# Redesigning a nanobody against DNA-3-methyladenine glycosylase II

The starting design was a 113-residue nanobody seated against a mostly helical patch near the N-terminus of DNA-3-methyladenine glycosylase II from Actinomycetes. Nothing was tested at the bench; all structures and effects on binding were computed.

Target sequence: MTATATAAHAYLADSEPVFARLIDTYGPQNPFAWHDGGRTGSSRFAAMVLHIVGQRTSALAGFTLFDRIADATGGIPSAEGVLGLGADRLRGFGLPQTKTQCLLDFAHAQTTGSIDVEAMDKDDDTTVLEALTAIRGIGRWSAQAFLMRQLHRPDVLPPEDMGIRQAVAQEWRRAQPPTAGEVRSAAEAWSPYRSYASALLWRSLKPVGELSDPKARALEHLAQQTGTPEARRARRARP

Starting nanobody: QVQLQESGGGLVQPGGSLRLSCAASGTTFGIGAMGWYRQAPGKERELVASITRRGSTEYAESVEGRFTISRDNVKNTLYLQMNSLKPEDTAMYYCRDYTHKSWGQGTQVTVSS

In silico complex, binder last:
């Protein structure tokens, strides 16, 4: 565990008794873990494609749509590759119109340089969030996930996330989930380590011994069915 | 390496009070976040109260308003003041050091009707 991760968990445990207990129960958490099954490599563009196709659907469905795009572009999707597919092919993979247009707009912005997700290390969290959400169809949650999973930003908590709100209700024994505003206000005390707080809260939603991350669960399911990457490709490939 | 010793348990009538102590030894940097747990016969061990190094607390719903957790960072000692005791508070009470993942041996609290 990194020195920053150690400091973050110590800070949260010293400040909030719920986090001290969650760390004791579940251990330290890594908010930066990216459970893509090797799909996106080091490509932040491809990682954002995975975020987009997974919006408002299951992790398994997101992987299925991503894999169709990856097969059609001959590997890890590039911005040029996605543009080359075009709207008709993307819709043919099962993408709804809004996700199709979002992907094409995002790929276009990347190729023209109006956004460059591969070069955002120097941008602050607000700048990244605004740049990504300026693309119609990229949700705020996907941009916050990108900050955590791809840019490893330590101070991200999505207050509108139902999992976060449910975890707060569960762990502080609230009769109703708090509003996003209440979560945002309470989370100020957890700065500058709100990504680690988010990971602990998401972890609390599942008992010890179960995977909490939806992508991690989807990968476990696929591994039980396929056994190898080649078998998974054969099953995905439809005549 | 950190050793925890509970004391202060005993037999008490309903409505009575007890004060539990947990002395920590073998720590160079003092005690961190700590908790009191209890286990009644045939039941799972459950959280009673916890306290952070900075003094923020949480309580189980069943004891809130009746029990008070506190700490003495000079003596490296954790306390549980238990007031208005009820027969359902009867259990073995354990001290937990979250930092070192250590348990004490426990102290029995018995509230007889």
């Amino acid at each position: 565990m990194t020195a920053t991760a150690t400091a973050a968990h110590a800070y949260l445990a010293d400040s909030e008794p719920v986090f001290a207990r969650l760390i004791d129960t579940y251990g330290p958490q890594n908010p930066f873990a990216w459970h893509d099954g090797g799909r996106t490599g080091s490509s932040r563009f491809a990682a954002m494609v995975l975020h987009i196709v997974g919006q408002r659907t299951s992790a398994l469905a997101g992987f299925t749509l991503f894999d169709r795009i990856a097969d059609a572009t001959g590997g890890i999707p590039s911005a040029e590759g996605v543009l080359g597919l075009g709207a008709d092919r993307l819709r043919g993979f099962g993408l709804p119109q809004t996700k199709t247009q979002c992907l094409l707009d995002f790929a276009h912005a990347q190729t023209t340089g109006s956004i460059d997700v591969e070069a955002m290390d120097k941008d602050d969290d607000t700048t990244v969030l605004e740049a990504l959400t300026a693309i119609r169809g990229i949700g705020r949650w996907s941009a916050q996930a990108f900050l955590m999973r791809q840019l490893h930003r330590p101070d991200v908590l999505p207050p509108e996330d139902m999992g976060i709100r449910q975890a707060v209700a569960q762990e502080w024994r609230r009769a109703q989930p708090p509003t996003a505003g209440e979560v945002r206000s309470a989370a100020e005390a957890w700065s500058p380590y709100r990504s680690y707080a988010s990971a602990l809260l998401w972890r609390s939603l599942k008992p010890v011994g179960e995977l909490s991350d939806p992508k991690a669960r989807a990968l476990e399911h696929l591994a039980q069915q396929t056994g190898t990457p080649e078998a998974r490709r054969a099953r995905r490939a439809r005549p | 390496q950190v050793q925890l010793q509970e004391s202060g348990g005993g037999l008490v009538q309903p409505g009575g009070s007890l004060r539990l102590s947990c002395a920590a030894s073998g720590t160079t940097f003092g005690i961190g976040a700590m908790g009191w747990y209890r286990q009644a016969p045939g039941k799972e061990r459950e959280l009673v109260a916890s306290i952070t190094r900075r003094g923020s607390t949480e309580y189980a719903e069943s004891v809130e308003g009746r029990f008070t957790i506190s700490r003495d960072n000079v003596k490296n000692t954790l306390y549980l003041q238990m007031n208005s005791l009820k027969p359902e508070d009867t259990a073995m009470y354990y001290c937990r050091d979250y930092t070192h993942k250590s348990w004490g041996q426990g102290t029995q609290v018995t509230v007889s009707s």

Numbering is sequential along each chain, with no antibody scheme. CDR2 supplied most of the interface, its Thr52, Arg53, Arg54, Ser56 and Glu58 covering target Asp14, Glu16, Pro17 and Arg21, while the backbone of Tyr59 hydrogen-bonded to target Arg173. In CDR3, Arg96 paired with target Asp24, and Tyr98 lay against target Ala20 and Asp24. All swaps were made in the nanobody, each trial starting from the current lead.

## Trial 1: T52K and R54Q

Thr52 hydrogen-bonded to the backbone of target Asp14 and touched Glu16 and Pro17; Arg54 leaned on Asp14. Swapping in lysine and glutamine was predicted to diminish binding sharply. No reliable pose emerged, perhaps because a long, charged lysine fitted poorly so close to the target backbone.

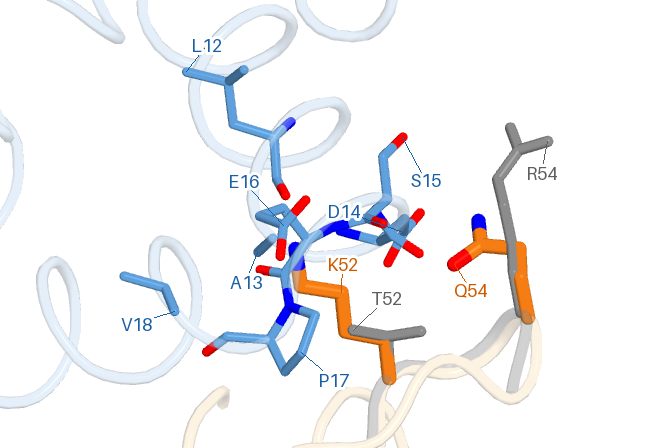
T52K and R54Q laid onto the earlier pose near target Asp14, Glu16 and Pro17, with old side chains gray, new ones orange and target residues blue. In every panel, a dashed line is a polar contact in that particular model; the text follows the consensus of the predictions, so the two can differ.

## Trial 2: T52Y and R53N

Thr52, beside target Asp14, Glu16 and Pro17, became tyrosine, and Arg53, salt-bridged to Asp14, became asparagine. The calculation strongly disfavored the pair and could not place the nanobody with confidence. The ring may have crowded the site, and neutral asparagine could not replace the charge pairing.

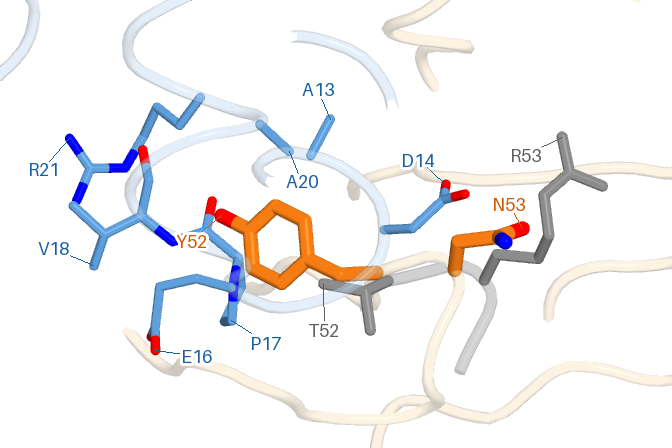
T52Y and R53N overlaid on the earlier pose, near target Asp14, Glu16 and Pro17.

## Trial 3: R54N and Y59K

Arg54 rested on target Asp14, and Tyr59 held target Arg173 through its backbone. Asparagine and lysine in their places were expected to help, and this variant became the current lead.

Asn54 kept the packing and added hydrogen bonding to the Asp14 backbone, including a link between main chains, which plausibly explains the gain. Lys59 preserved the bond to Arg173, which used no binder side chain, and binder Tyr98 gained contact with target Arg21. Neither swap was tested alone.

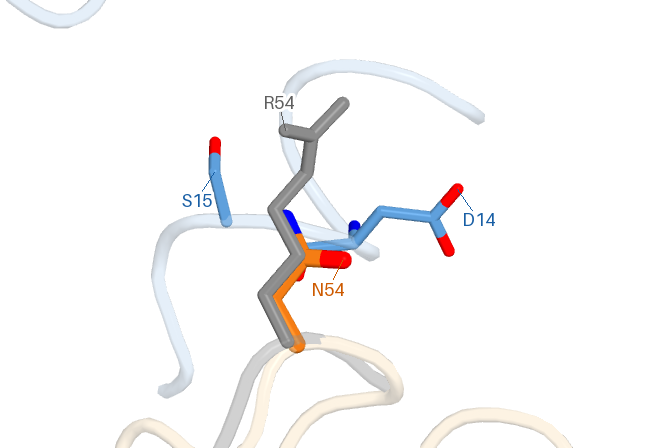
R54N beside target Asp14 and Ser15.

## Trial 4: S50R and E58G

Ser50 only grazed target Pro17, whereas Glu58 lay against it and formed a salt bridge with target Arg21. Arginine at 50 with glycine at 58 was expected to hurt badly, and the pose became uncertain. Removing an acid while adding a positive charge probably made this surface a poor partner for Arg21.

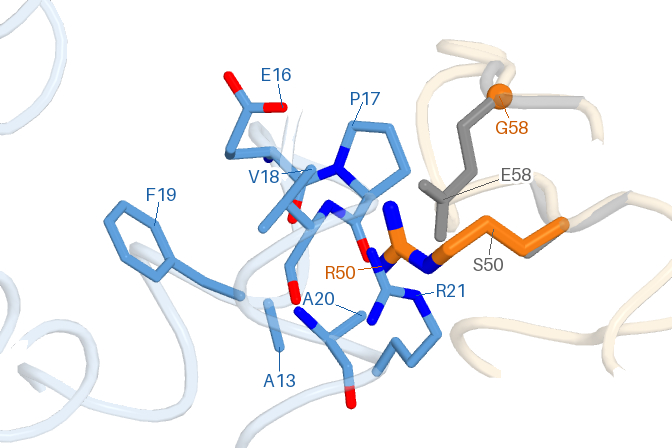
S50R and E58G on the earlier pose, near target Pro17 and Arg21.

## Trial 5: T57W, E58W and Y98E

Tryptophans replaced Thr57, at the fringe of target Pro17, and Glu58, the partner of target Arg21. Glutamate replaced Tyr98, which covered target Ala20, Arg21 and Asp24. Predicted binding fell steeply, with no dependable pose. Possible causes include the added bulk, the lost salt bridge and an acid placed beside Asp24.

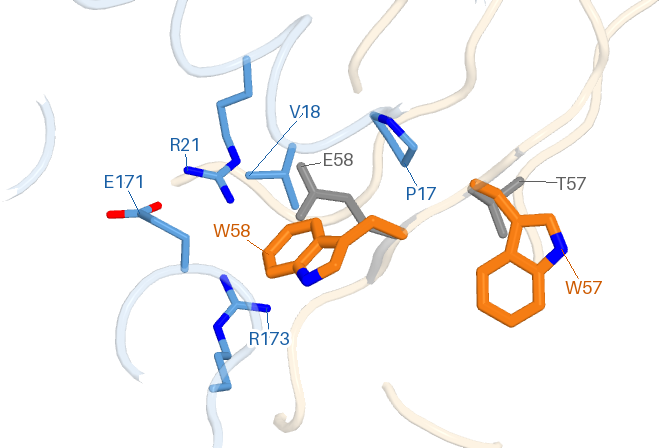
E58W and T57W on the earlier pose, with target Pro17, Arg21 and Arg173.

## Trial 6: T52I and Y98M

Thr52, hydrogen-bonded to the target's Asp14 backbone, became isoleucine. Tyr98, lying on target Ala20, Arg21 and Asp24, became methionine. The swaps were predicted to boost binding, and both were carried forward.

Ile52 gave up the hydrogen bond but packed along target Asp14, Ser15, Glu16 and Pro17. Met98 kept the tyrosine's partners, and binder Glu58 added packing against Arg21. Elsewhere the binder lost Arg53's packing on Asp14, Asn54's main-chain bond to it, and a salt bridge from Lys101 to target Asp24. Better nonpolar fit may have outweighed these losses, though the credit cannot be divided between the swaps.

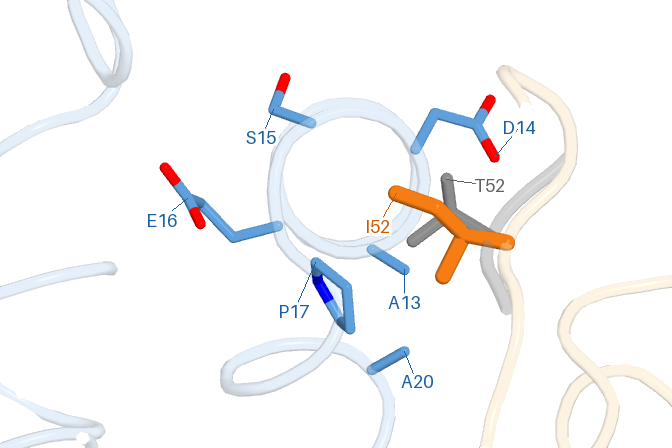
T52I against target Asp14, Ser15, Glu16 and Pro17.

## Trial 7: T57V and E58Y

Valine replaced Thr57, which skimmed target Pro17, and tyrosine replaced Glu58, which touched Pro17 and paired with target Arg21. This combination was heavily disfavored by the calculation, and no convincing pose was found. Since valine is close to threonine in shape, losing the acid at 58 seems the likelier cause.

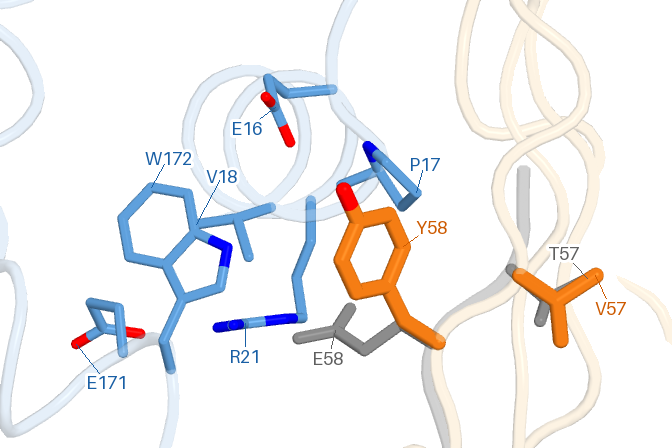
E58Y and T57V superposed on the earlier pose, near target Pro17 and Arg21.

## Trial 8: T28I and I52T

Thr28 in CDR1, without a lasting target contact, became isoleucine. Ile52, which spanned target Asp14 to Pro17, returned to threonine. Together they were expected to hurt considerably.

Ile28 also stayed out of the interface. Thr52 recovered its hydrogen bond but lost target Ser15, while binder Arg53 and Asn54 regained contacts with Asp14. The result suggests that isoleucine's packing was worth more than those bonds, but the contacts hardly explain so large a drop, and T28I may have contributed.

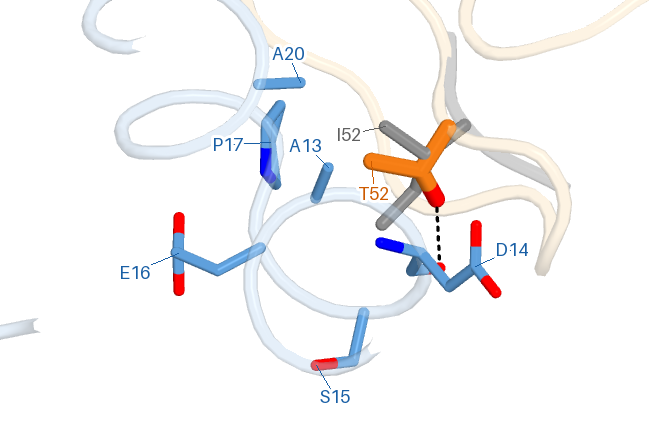
I52T beside target Asp14, Ser15, Glu16 and Pro17.

## Trial 9: S50M, R53H and E58Y

Ser50 brushed target Pro17, while Arg53 and Glu58 formed salt bridges with target Asp14 and Arg21. With methionine, histidine and tyrosine there, predicted binding was essentially unchanged, and the current lead stayed.

The nanobody, however, sat differently. Met50 touched target Met1, Ile23 and Pro28; His53 hydrogen-bonded to target Asp24 and touched Thr25; Tyr58 lay on target Gly27 and Pro28. The new contacts apparently compensated for the old, so this does not show that the salt bridges were dispensable in the original pose.

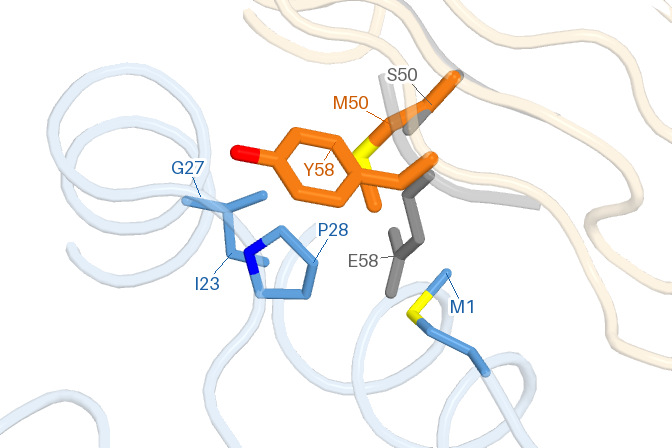
E58Y and S50M near target Met1, Ile23, Gly27 and Pro28, with the old binder laid onto the new pose.

## Trial 10: F29E and G30V

Phe29 and Gly30 in CDR1, neither in steady contact with the target, became glutamate and valine. The calculation was largely indifferent, and the swaps were not kept. The new residues also stayed clear of the target, probably explaining the small effect, although binder Lys101 regained its salt bridge to target Asp24.

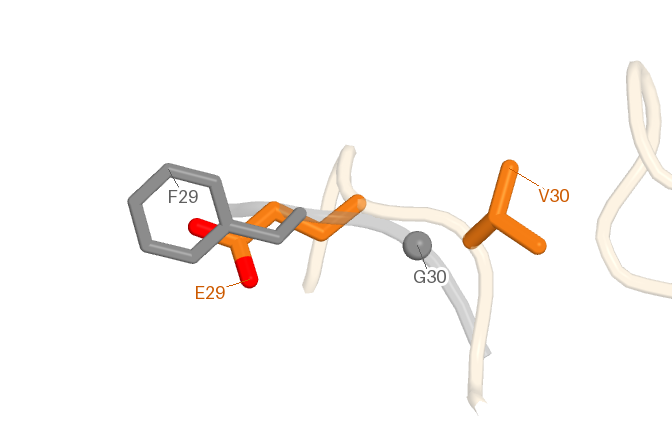
F29E and G30V, with no target residue near enough to draw.

## Trial 11: I52S and E58S

Serines replaced Ile52, packed along target Asp14 to Pro17, and Glu58, set against target Pro17 and Arg21. A large loss of binding was predicted, with no trustworthy pose. Serine was presumably too short to supply the packing, and it offered Arg21 no charge.

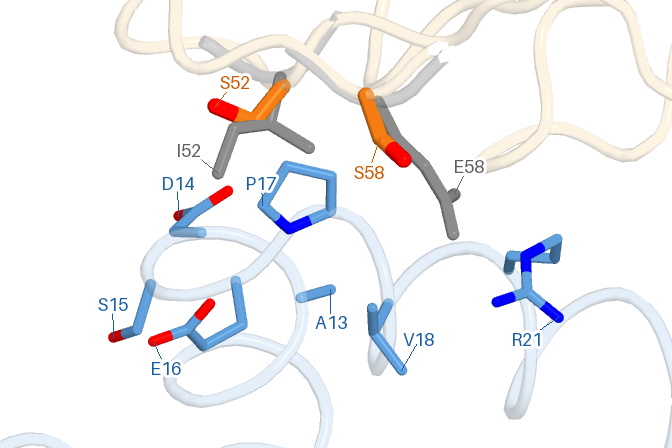
I52S and E58S on the earlier pose, with target Asp14, Pro17 and Arg21.

## Trial 12: R53S, S56Y and R96H

Arg53 and Arg96, paired with target Asp14 and Asp24, became serine and histidine; Ser56, on target Pro17, became tyrosine. The set was expected to hurt severely, and the nanobody's placement was unresolved. Depriving both aspartates of their arginines is a plausible cause, though the tyrosine may also have crowded Pro17.

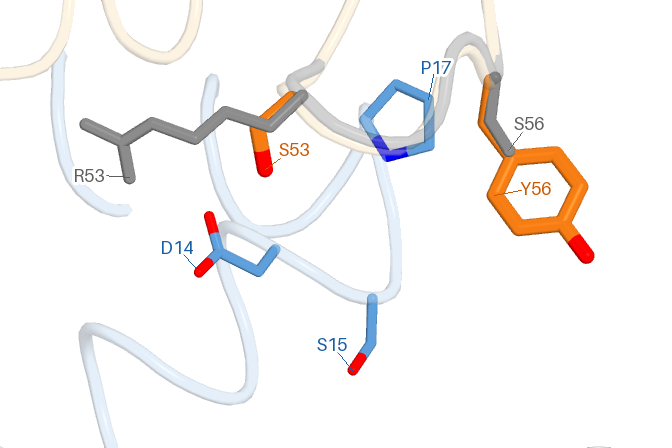
R53S and S56Y overlaid on the earlier pose, near target Asp14, Ser15 and Pro17.

## Trial 13: A33S, R53N and S56Y

Ala33, in slight contact with target Ala20, became serine. Arg53, the partner of target Asp14, became asparagine, and Ser56, against target Pro17, became tyrosine. The calculation strongly disfavored the variant and gave no reliable pose. Binder Arg96 was intact this time, which casts suspicion on the changes at 53 and 56 without separating them.

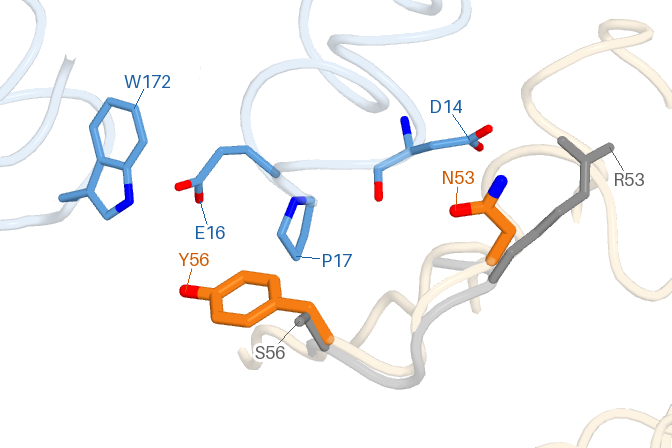
S56Y and R53N on the earlier pose, near target Asp14, Glu16 and Pro17.

## Trial 14: F29E, N54K and K59Y

In the current lead, Phe29 had no steady target contact, Asn54 only brushed target Asp14 and Ser15, and Lys59 scarcely reached target Arg173. Glutamate, lysine and tyrosine at these positions were favored by the calculation, and all were carried forward.

Lys54 packed against Ser15 and hydrogen-bonded to its backbone; a lysine amine generally suits the exposed carbonyls at a helix end. Tyr59 restored the backbone bond to Arg173, which also gained packing from binder Glu61 and a salt bridge from binder Glu64. Glu29 remained outside the interface, so the gain probably came from 54, 59 or both.

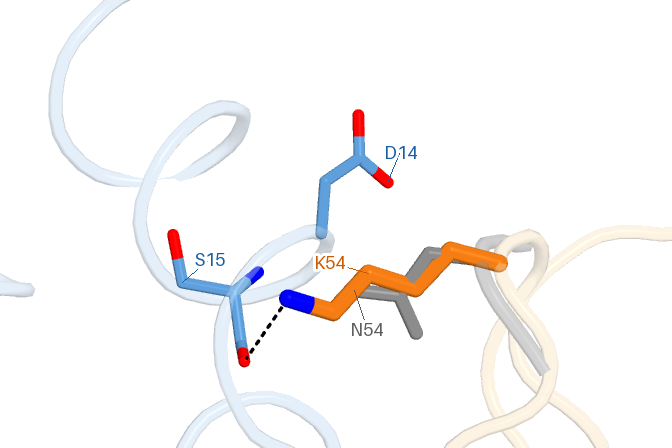
N54K beside target Asp14 and Ser15.

## Trial 15: I52L and M98V

Ile52, along target Asp14 to Pro17, became leucine, and Met98, across target Ala20, Arg21 and Asp24, became valine. These swaps were predicted to diminish binding greatly and left no credible pose. Both kept the side chains nonpolar, so shape probably mattered: leucine branches farther out than isoleucine, and valine lacks methionine's reach.

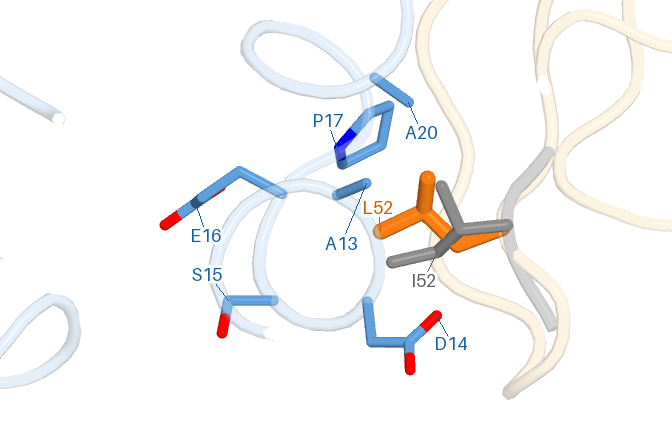
I52L on the earlier pose, near target Asp14, Ser15, Glu16 and Pro17.

## The final design and what the target wants

The best design came from trial 14. It differed from the start by F29E, T52I, R54K and Y98M, and was predicted to bind far better, with a confidently modelled interface.

Final nanobody: QVQLQESGGGLVQPGGSLRLSCAASGTTEGIGAMGWYRQAPGKERELVASIIRKGSTEYAESVEGRFTISRDNVKNTLYLQMNSLKPEDTAMYYCRDMTHKSWGQGTQVTVSS

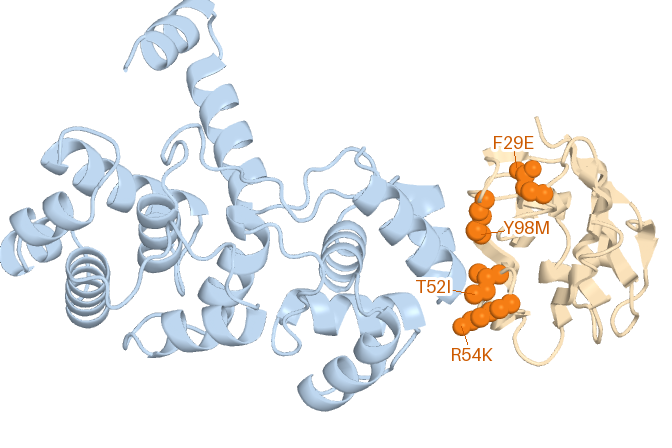
The whole final complex, with the target pale blue, the binder pale orange and side chains that differ from the start as orange spheres.

The predictions favor a binder with closely fitted nonpolar side chains: isoleucine at 52 along target Asp14 to Pro17, and methionine at 98 across target Ala20, Arg21 and Asp24. Around these they favor matched charges, with binder Arg53, Glu58 and Arg96 facing target Asp14, Arg21 and Asp24, respectively. At the edges, the preferred design has Lys54 hydrogen-bonding to the target's Ser15 backbone, and Tyr59, Glu61 and Glu64 engaging target Arg173.

In this pose, the predictions argue against removing the matched charges, putting a bulky ring at 56, or changing the shapes at 52 and 98, even conservatively. Because every trial combined swaps, these preferences for individual positions remain inferences.